# Shaping a helical minibinder against a Hymenobacter DUF3892 protein

The target, a DUF3892 domain-containing protein from Hymenobacter: MAKKFRISGVWKDGNGGITHYAIHDVTDAEKRNIDLAKKTAKAEAIKLVETAGNTVTTIVWNYVNPGWYATEDVHVVGTGTDKYLRSDPDKRLTDNLGHLPNYALIF

The starting binder, 80 residues long: SILKNKIKTIIKVAKQVEKMDNIWRQAPKLSMILQAGGLESKEVKRLARKIEKAAEKGDKKEMKKVIKEVIKFFKELLNQ

Structure prediction before any mutation:
């Protein structure tokens, strides 16, 4: 069964490596409603994105038309132990989700 | 405890946002911080959505009111 998810932020370790992702279930796609985040370890986040039928995107607040909007498709890149999550390669700016808020600096 | 430290951090951030001149820029960030904090609570969901709605409407008075509600709620949690 297909499920939709949003990633709002990350936790980085002392070397800048992403260890966890803040992943929200989408509860109503038409209203852009999401549930509270689950702090999800990198390996489990990779499994989530690799599950057939799942759609995972980043989320950003739009200051011009206020609200949360899904923006970047998330993909798994690499093989074996080199796997990591990457934003849609058609976008110019970021490709490893490191541009998302770092919740390790807050929590 | 780790939970109490998260609650203290949320209170600190909410107090800072309440007083900022750029409250509109910071309030959506506060809402997402509440949603990422790991507290599975109907009240946390409700407060986060109220911040977002106030931001969507450009309602500064409601925004400050909701942020004060956030501070009060988390202070009560801290004392449990």
């Amino acid at each position: 069964m297909a499920k939709k998810f949003r990633i709002s932020g990350v936790w980085k370790d002392g070397n800048g490596g992403i260890t966890h992702y803040a992943i929200h279930d989408v509860t109503d796609a038409e209203k852009r409603n999401i549930d509270l985040a689950k702090k999800t370890a990198k390996a489990e986040a990779i499994k989530l994105v690799e599950t057939a039928g799942n759609t995972v995107t980043t989320i950003v607040w739009n200051y011009v038309n206020p609200g949360w909007y899904a923006t970047e498709d998330v993909h798994v890149v690499g093989t074996g132990t080199d796997k990591y999550l990457r934003s849609d390669p058609d976008k110019r700016l970021t490709d490893n989700l490191g541009h998302l808020p770092n919740y390790a600096l807050i929590f | 405890s780790i939970l109490k430290n998260k609650i203290k951090t949320i209170i600190k951030v909410a107090k800072q946002v309440e007083k900022m001149d750029n409250i509109w820029r910071q309030a959506p960030k506060l809402s997402m911080i509440l949603q990422a904090g790991g507290l599975e609570s109907k009240e946390v969901k409700r407060l986060a959505r109220k911040i977002e709605k106030a931001a969507e409407k450009g309602d500064k008075k409601e925004m400050k009111k909701v942020i004060k509600e956030v501070i009060k709620f988390f202070k009560e949690l801290l004392n449990q």

The site combines the target's strand residues Trp11, Trp61 and Trp68, a loop running from Arg32 to Ala37, another carrying Tyr63, and a hydrophobic patch of Tyr103, Ile106 and Phe107. The binder lays its second helix across this surface, with its first helix reaching the patch and its third meeting the loops, Trp61 and Trp68. Every structure and outcome here comes from computational prediction, and none from an assay.

## The second helix

What happens when Ile33→Val shortens a side chain in the binder's second helix? The candidate falls far below the starting design in silico. Ile33 rests against the target's Ile106 and Phe107, and valine, one carbon smaller, may not span them. The variant cannot be placed reliably, and the starting design stays.

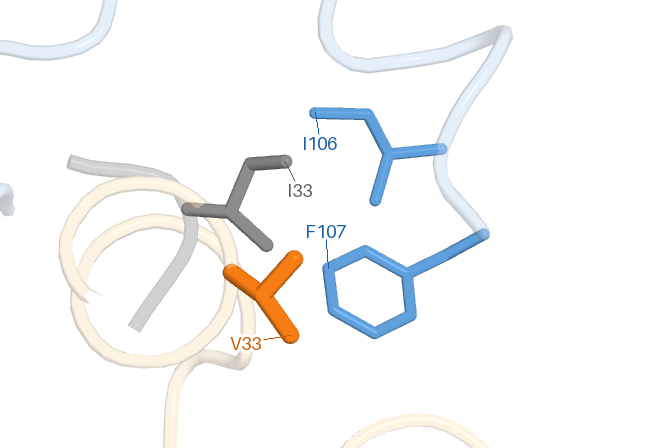
Ile33→Val, with the old side chain in gray, the new one in orange, and the target's Ile106 and Phe107 in blue. Here and below, any dashes link polar atoms that lie close in one sampled model; the description keeps to bonds found in a majority of the models.

What about Gln35→Phe/Ala36→Val, further along the helix? The pair is predicted to strengthen binding greatly, and it becomes the best design so far. Phe35 keeps glutamine's backbone hydrogen bond with target Ala37 and its contact with Leu36, and adds Asp35. Where Ala36 meets only the target's Tyr103, Val36 also reaches Trp11, Ala22, Ala37 and Phe107. Both plausibly bury more nonpolar surface, though this candidate cannot divide the credit.

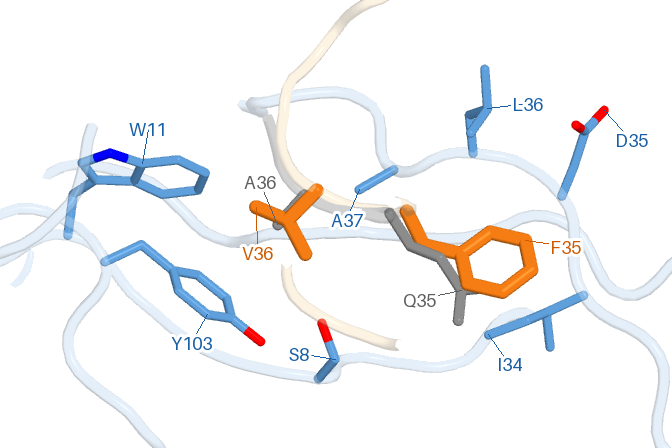
Gln35→Phe/Ala36→Val among target residues including Trp11, Asp35, Leu36, Ala37 and Tyr103.

With that pair carried forward, how does Asn5→Arg/Pro28→Glu fare? It underperforms badly in silico. Position 5, in the first helix, has no lasting target contact with either residue. Glu28 keeps proline's contact with target Trp61 and hydrogen-bonds to Tyr63, but the binder shifts and its Arg25 lets go of that tyrosine. A new hydrogen bond need not mean a better interface.

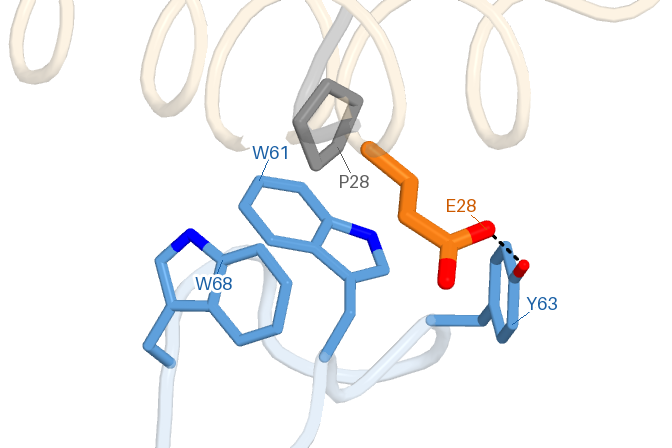
Pro28→Glu beside the target's Trp61, Tyr63 and Trp68.

And Asn5→Arg/Ile33→Val? Predicted binding is much weaker. Arg5 again finds no steady partner, while Val33 holds the target's Phe107 but loses Ile106. Either change could be responsible on this evidence.

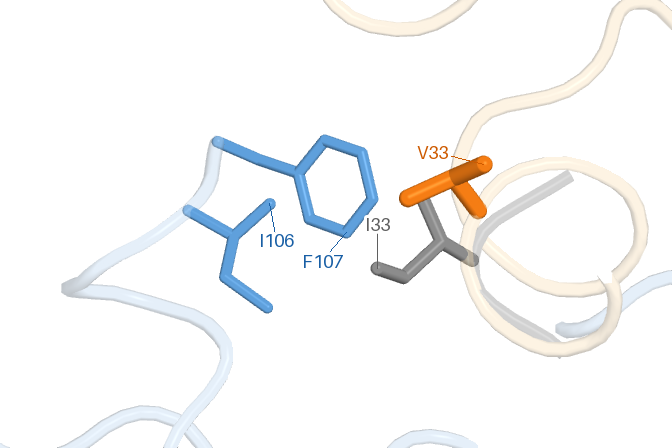
Ile33→Val with the target's Ile106 and Phe107.

What does Pro28→Glu do alone? It is predicted to weaken binding sharply, so the loss does not require Arg5. No dependable arrangement emerges. Proline's compact, nonpolar ring probably suits the target's Trp61 better than a flexible, charged side chain does.

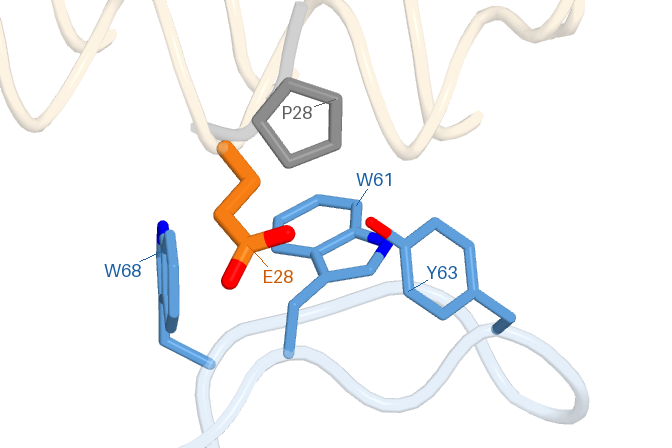
Pro28→Glu laid onto the earlier design's pose, near target Trp61, Tyr63 and Trp68.

How does Ile33→Val fare alone, now that Phe35 and Val36 are present? It heavily underperforms the best design so far in silico. Valine touches target Phe107 but no longer Ile106, and the other contacts are unchanged. This suggests that isoleucine's extra carbon matters because it bridges the two.

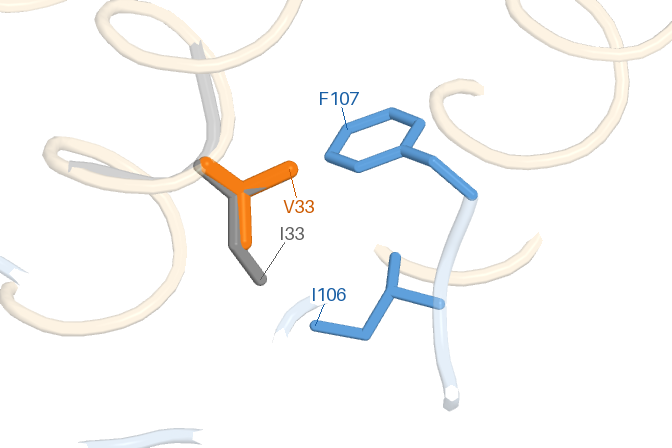
Ile33→Val next to target residues Ile106 and Phe107.

What if position 28 takes a small, uncharged residue, as in Pro28→Ser? Modelled binding again weakens greatly. The complex is too uncertain to show what becomes of the contact with target Trp61. Charge cannot explain both serine and glutamate, so the likelier loss is proline's ring, through its packing or its constraint on the backbone.

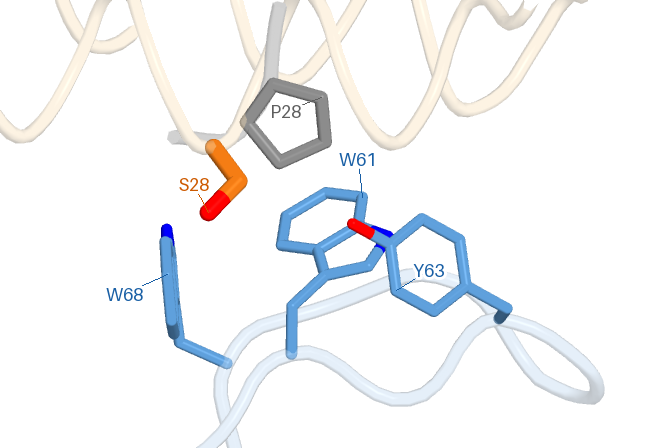
Pro28→Ser superimposed on the earlier design's pose, with target Trp61, Tyr63 and Trp68.

How does the interface respond to Val36→Tyr? The candidate underperforms by a wide margin in silico. Valine nestles among the target's Trp11, Ala22, Ala37, Tyr103 and Phe107, whereas the tyrosine variant has no trustworthy placement. A long aromatic side chain with a polar tip is probably more than this hollow can hold.

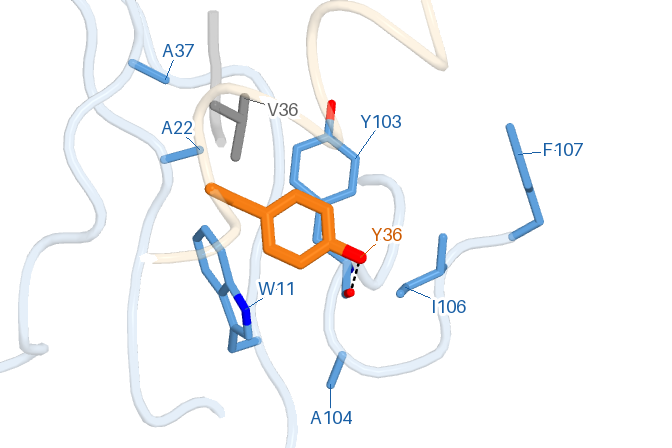
Val36→Tyr amid target residues including Trp11, Ala22, Ala37, Tyr103 and Phe107.

What does Trp24→Ile do, toward the helix's other end? It is predicted to weaken binding. Tryptophan leans on the target's Tyr63, while isoleucine makes no persistent contact. Both are hydrophobic, so the reach and broad face of the ring seem to be what counts.

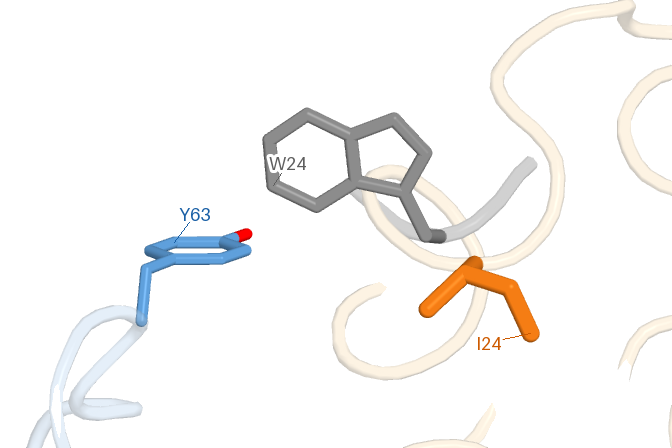
Trp24→Ile beside the target's Tyr63.

How does one ring compare with another in Phe35→His? Histidine underperforms in silico. It keeps the backbone bond to target Ala37 and the contact with Leu36, but trades Asp35 for His24 and Ile34. Elsewhere, binder Arg25 loses its hydrogen bond to target Tyr63. The smaller, more polar ring may cover the loop less well.

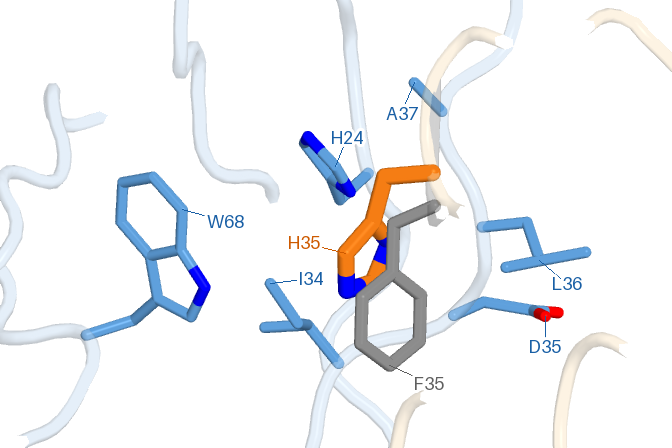
Phe35→His with the target's His24, Trp68 and the stretch from Ile34 to Ala37.

## The third helix and the loop before it

What follows from removing a charge in the third helix with Glu56→Gln? Predicted binding weakens. Glu56 lies against target Trp61, whereas glutamine settles on Pro66 and hydrogen-bonds to its backbone. The binder's Trp24 and Arg25 also stop packing against target Tyr63, which may cost more than the new bond returns.

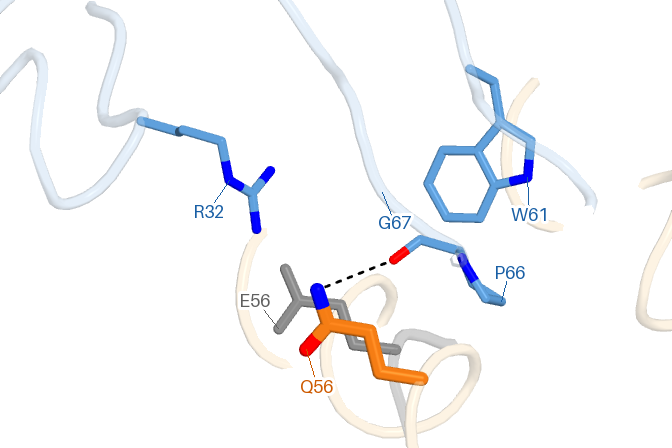
Glu56→Gln near the target's Arg32, Trp61, Pro66 and Gly67.

What about Leu39→Phe, in the binder's connecting loop? It outperforms the best design so far in silico and is carried forward. Leucine only grazes target Leu36, and phenylalanine has no consistent partner, so direct contacts do not explain the gain. The effect may be indirect: binder Phe35 gains packing with target Ile34, as does binder Lys45 with target Asp35, and binder Lys53 bonds to the backbone of target Lys31.

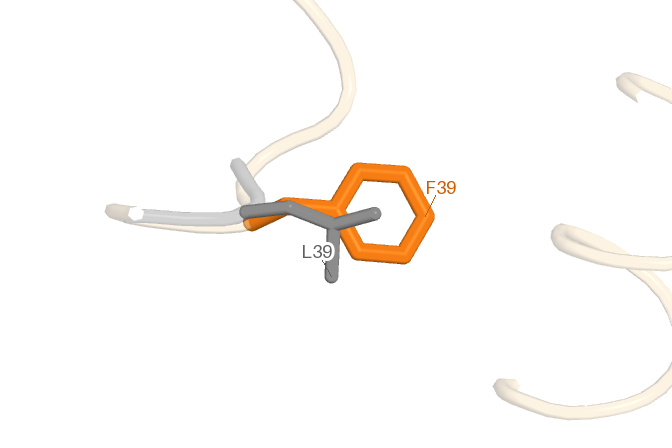
Leu39→Phe, with no target residue close enough to be drawn.

Back on the third helix, what does Arg49→Asn do? It is predicted to weaken binding severely. Arginine lies along the target's Asn33 and hydrogen-bonds to the backbone of Ile34, while asparagine merely brushes Ile34. Asparagine can donate hydrogen bonds too, but it appears too short to deliver one here.

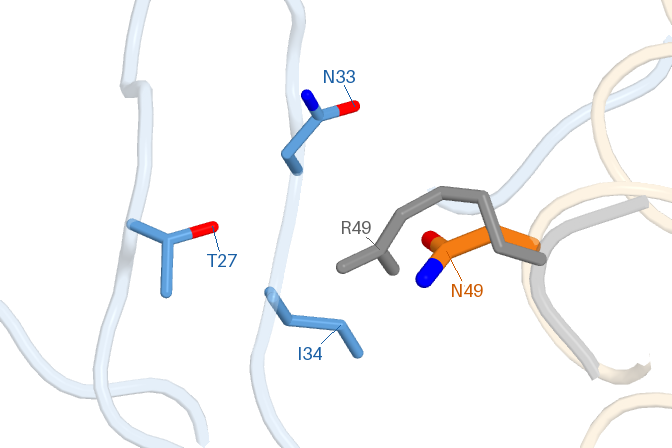
Arg49→Asn with the target's Thr27, Asn33 and Ile34.

## Along the target's loops

How does Leu34→Met, in the binder's second helix, compare? It performs about the same in silico, and leucine stays. Either side chain only skims target Leu36, consistent with a peripheral position that tolerates a similar hydrophobic residue.

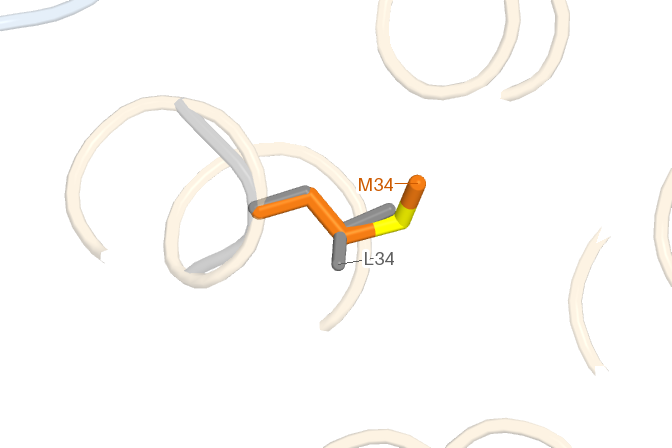
Leu34→Met, with no target residue near enough to show.

What happens when Phe35→Gln restores the starting residue? The candidate strongly underperforms in silico. Glutamine retains the backbone bond with target Ala37 and the contact with Leu36, but gives up Ile34 and Asp35. Because Val36 remains, this isolates position 35 and shows that phenylalanine contributes in its own right, probably by spreading its flat ring across the loop.

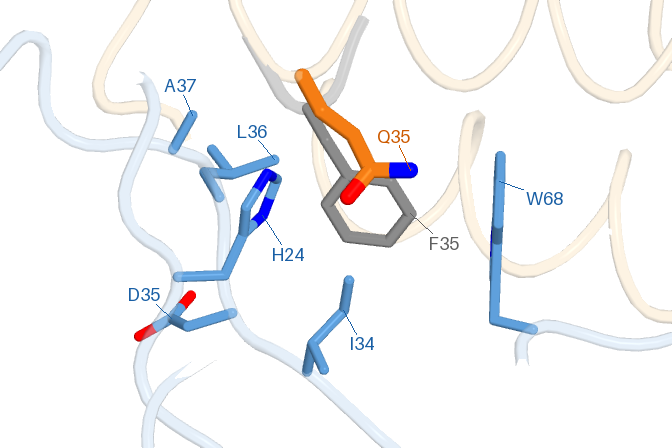
Phe35→Gln beside target residues including Ile34, Asp35, Leu36 and Ala37.

What comes of exchanging a charged side chain for a nonpolar one in the second helix, with Lys29→Leu? Binding is predicted to be far weaker. Lysine makes only glancing contact with target Tyr63, and the leucine variant cannot be positioned with confidence. The contacts leave this large loss unexplained.

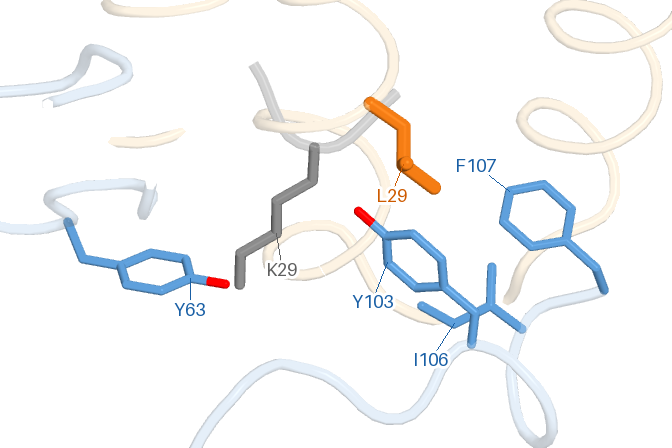
Lys29→Leu with the target's Tyr63, Tyr103, Ile106 and Phe107.

And Phe35→Asn/Ala55→Leu, spanning the second and third helices? The pair underperforms in silico. Asn35 keeps target Leu36 and the Ala37 backbone bond and adds His24, but loses Ile34 and Asp35. Leu55 sits against target Trp61, as alanine does. The loss is smaller than with Gln35, but the roles of the two changes cannot be separated.

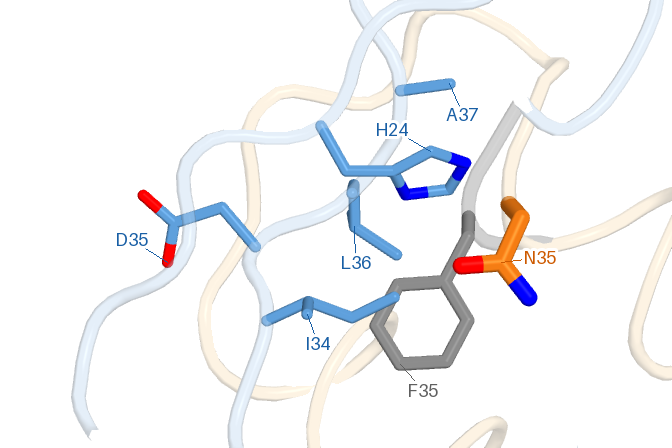
Phe35→Asn with the target's His24, Ile34, Asp35, Leu36 and Ala37.

## The whole interface

The best design overall carries Gln35→Phe/Ala36→Val/Leu39→Phe and far outperforms the start in silico, with a confidently predicted interface.

Its sequence: SILKNKIKTIIKVAKQVEKMDNIWRQAPKLSMILFVGGFESKEVKRLARKIEKAAEKGDKKEMKKVIKEVIKFFKELLNQ

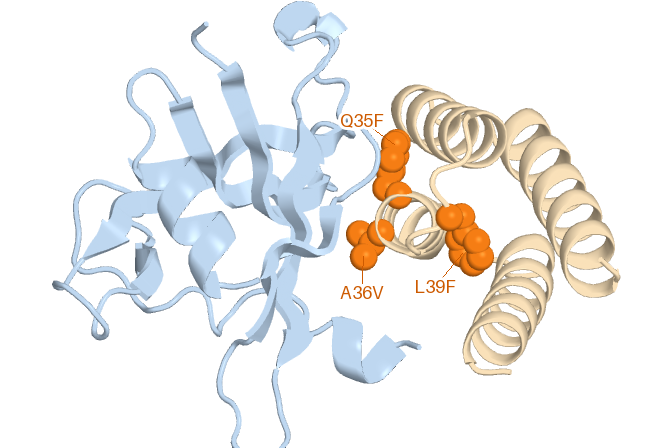
The final complex, with the target pale blue, the binder pale orange, and side chains that differ from the start as orange spheres.

So what does this target want? The predictions favor a closely fitted, nonpolar face on the binder's second helix. Phe35 covers the target's Ile34 to Leu36, Val36 occupies the hollow by target Trp11 and Tyr103, Ile33 bridges target Ile106 and Phe107, and Pro28 rests on target Trp61.

Around that face, they favor a long hydrogen-bond donor at binder position 49, where arginine reaches the target's backbone, and glutamate over glutamine at 56, which in the final design forms a salt bridge with target Arg32. They also prefer the binder's Trp24, Lys29 and Phe39, although none holds a steady target contact in the final complex.

The changes to avoid, by these predictions, are shortening positions 33 or 49, putting polar residues at 28 or 35, and placing something as bulky as tyrosine at 36.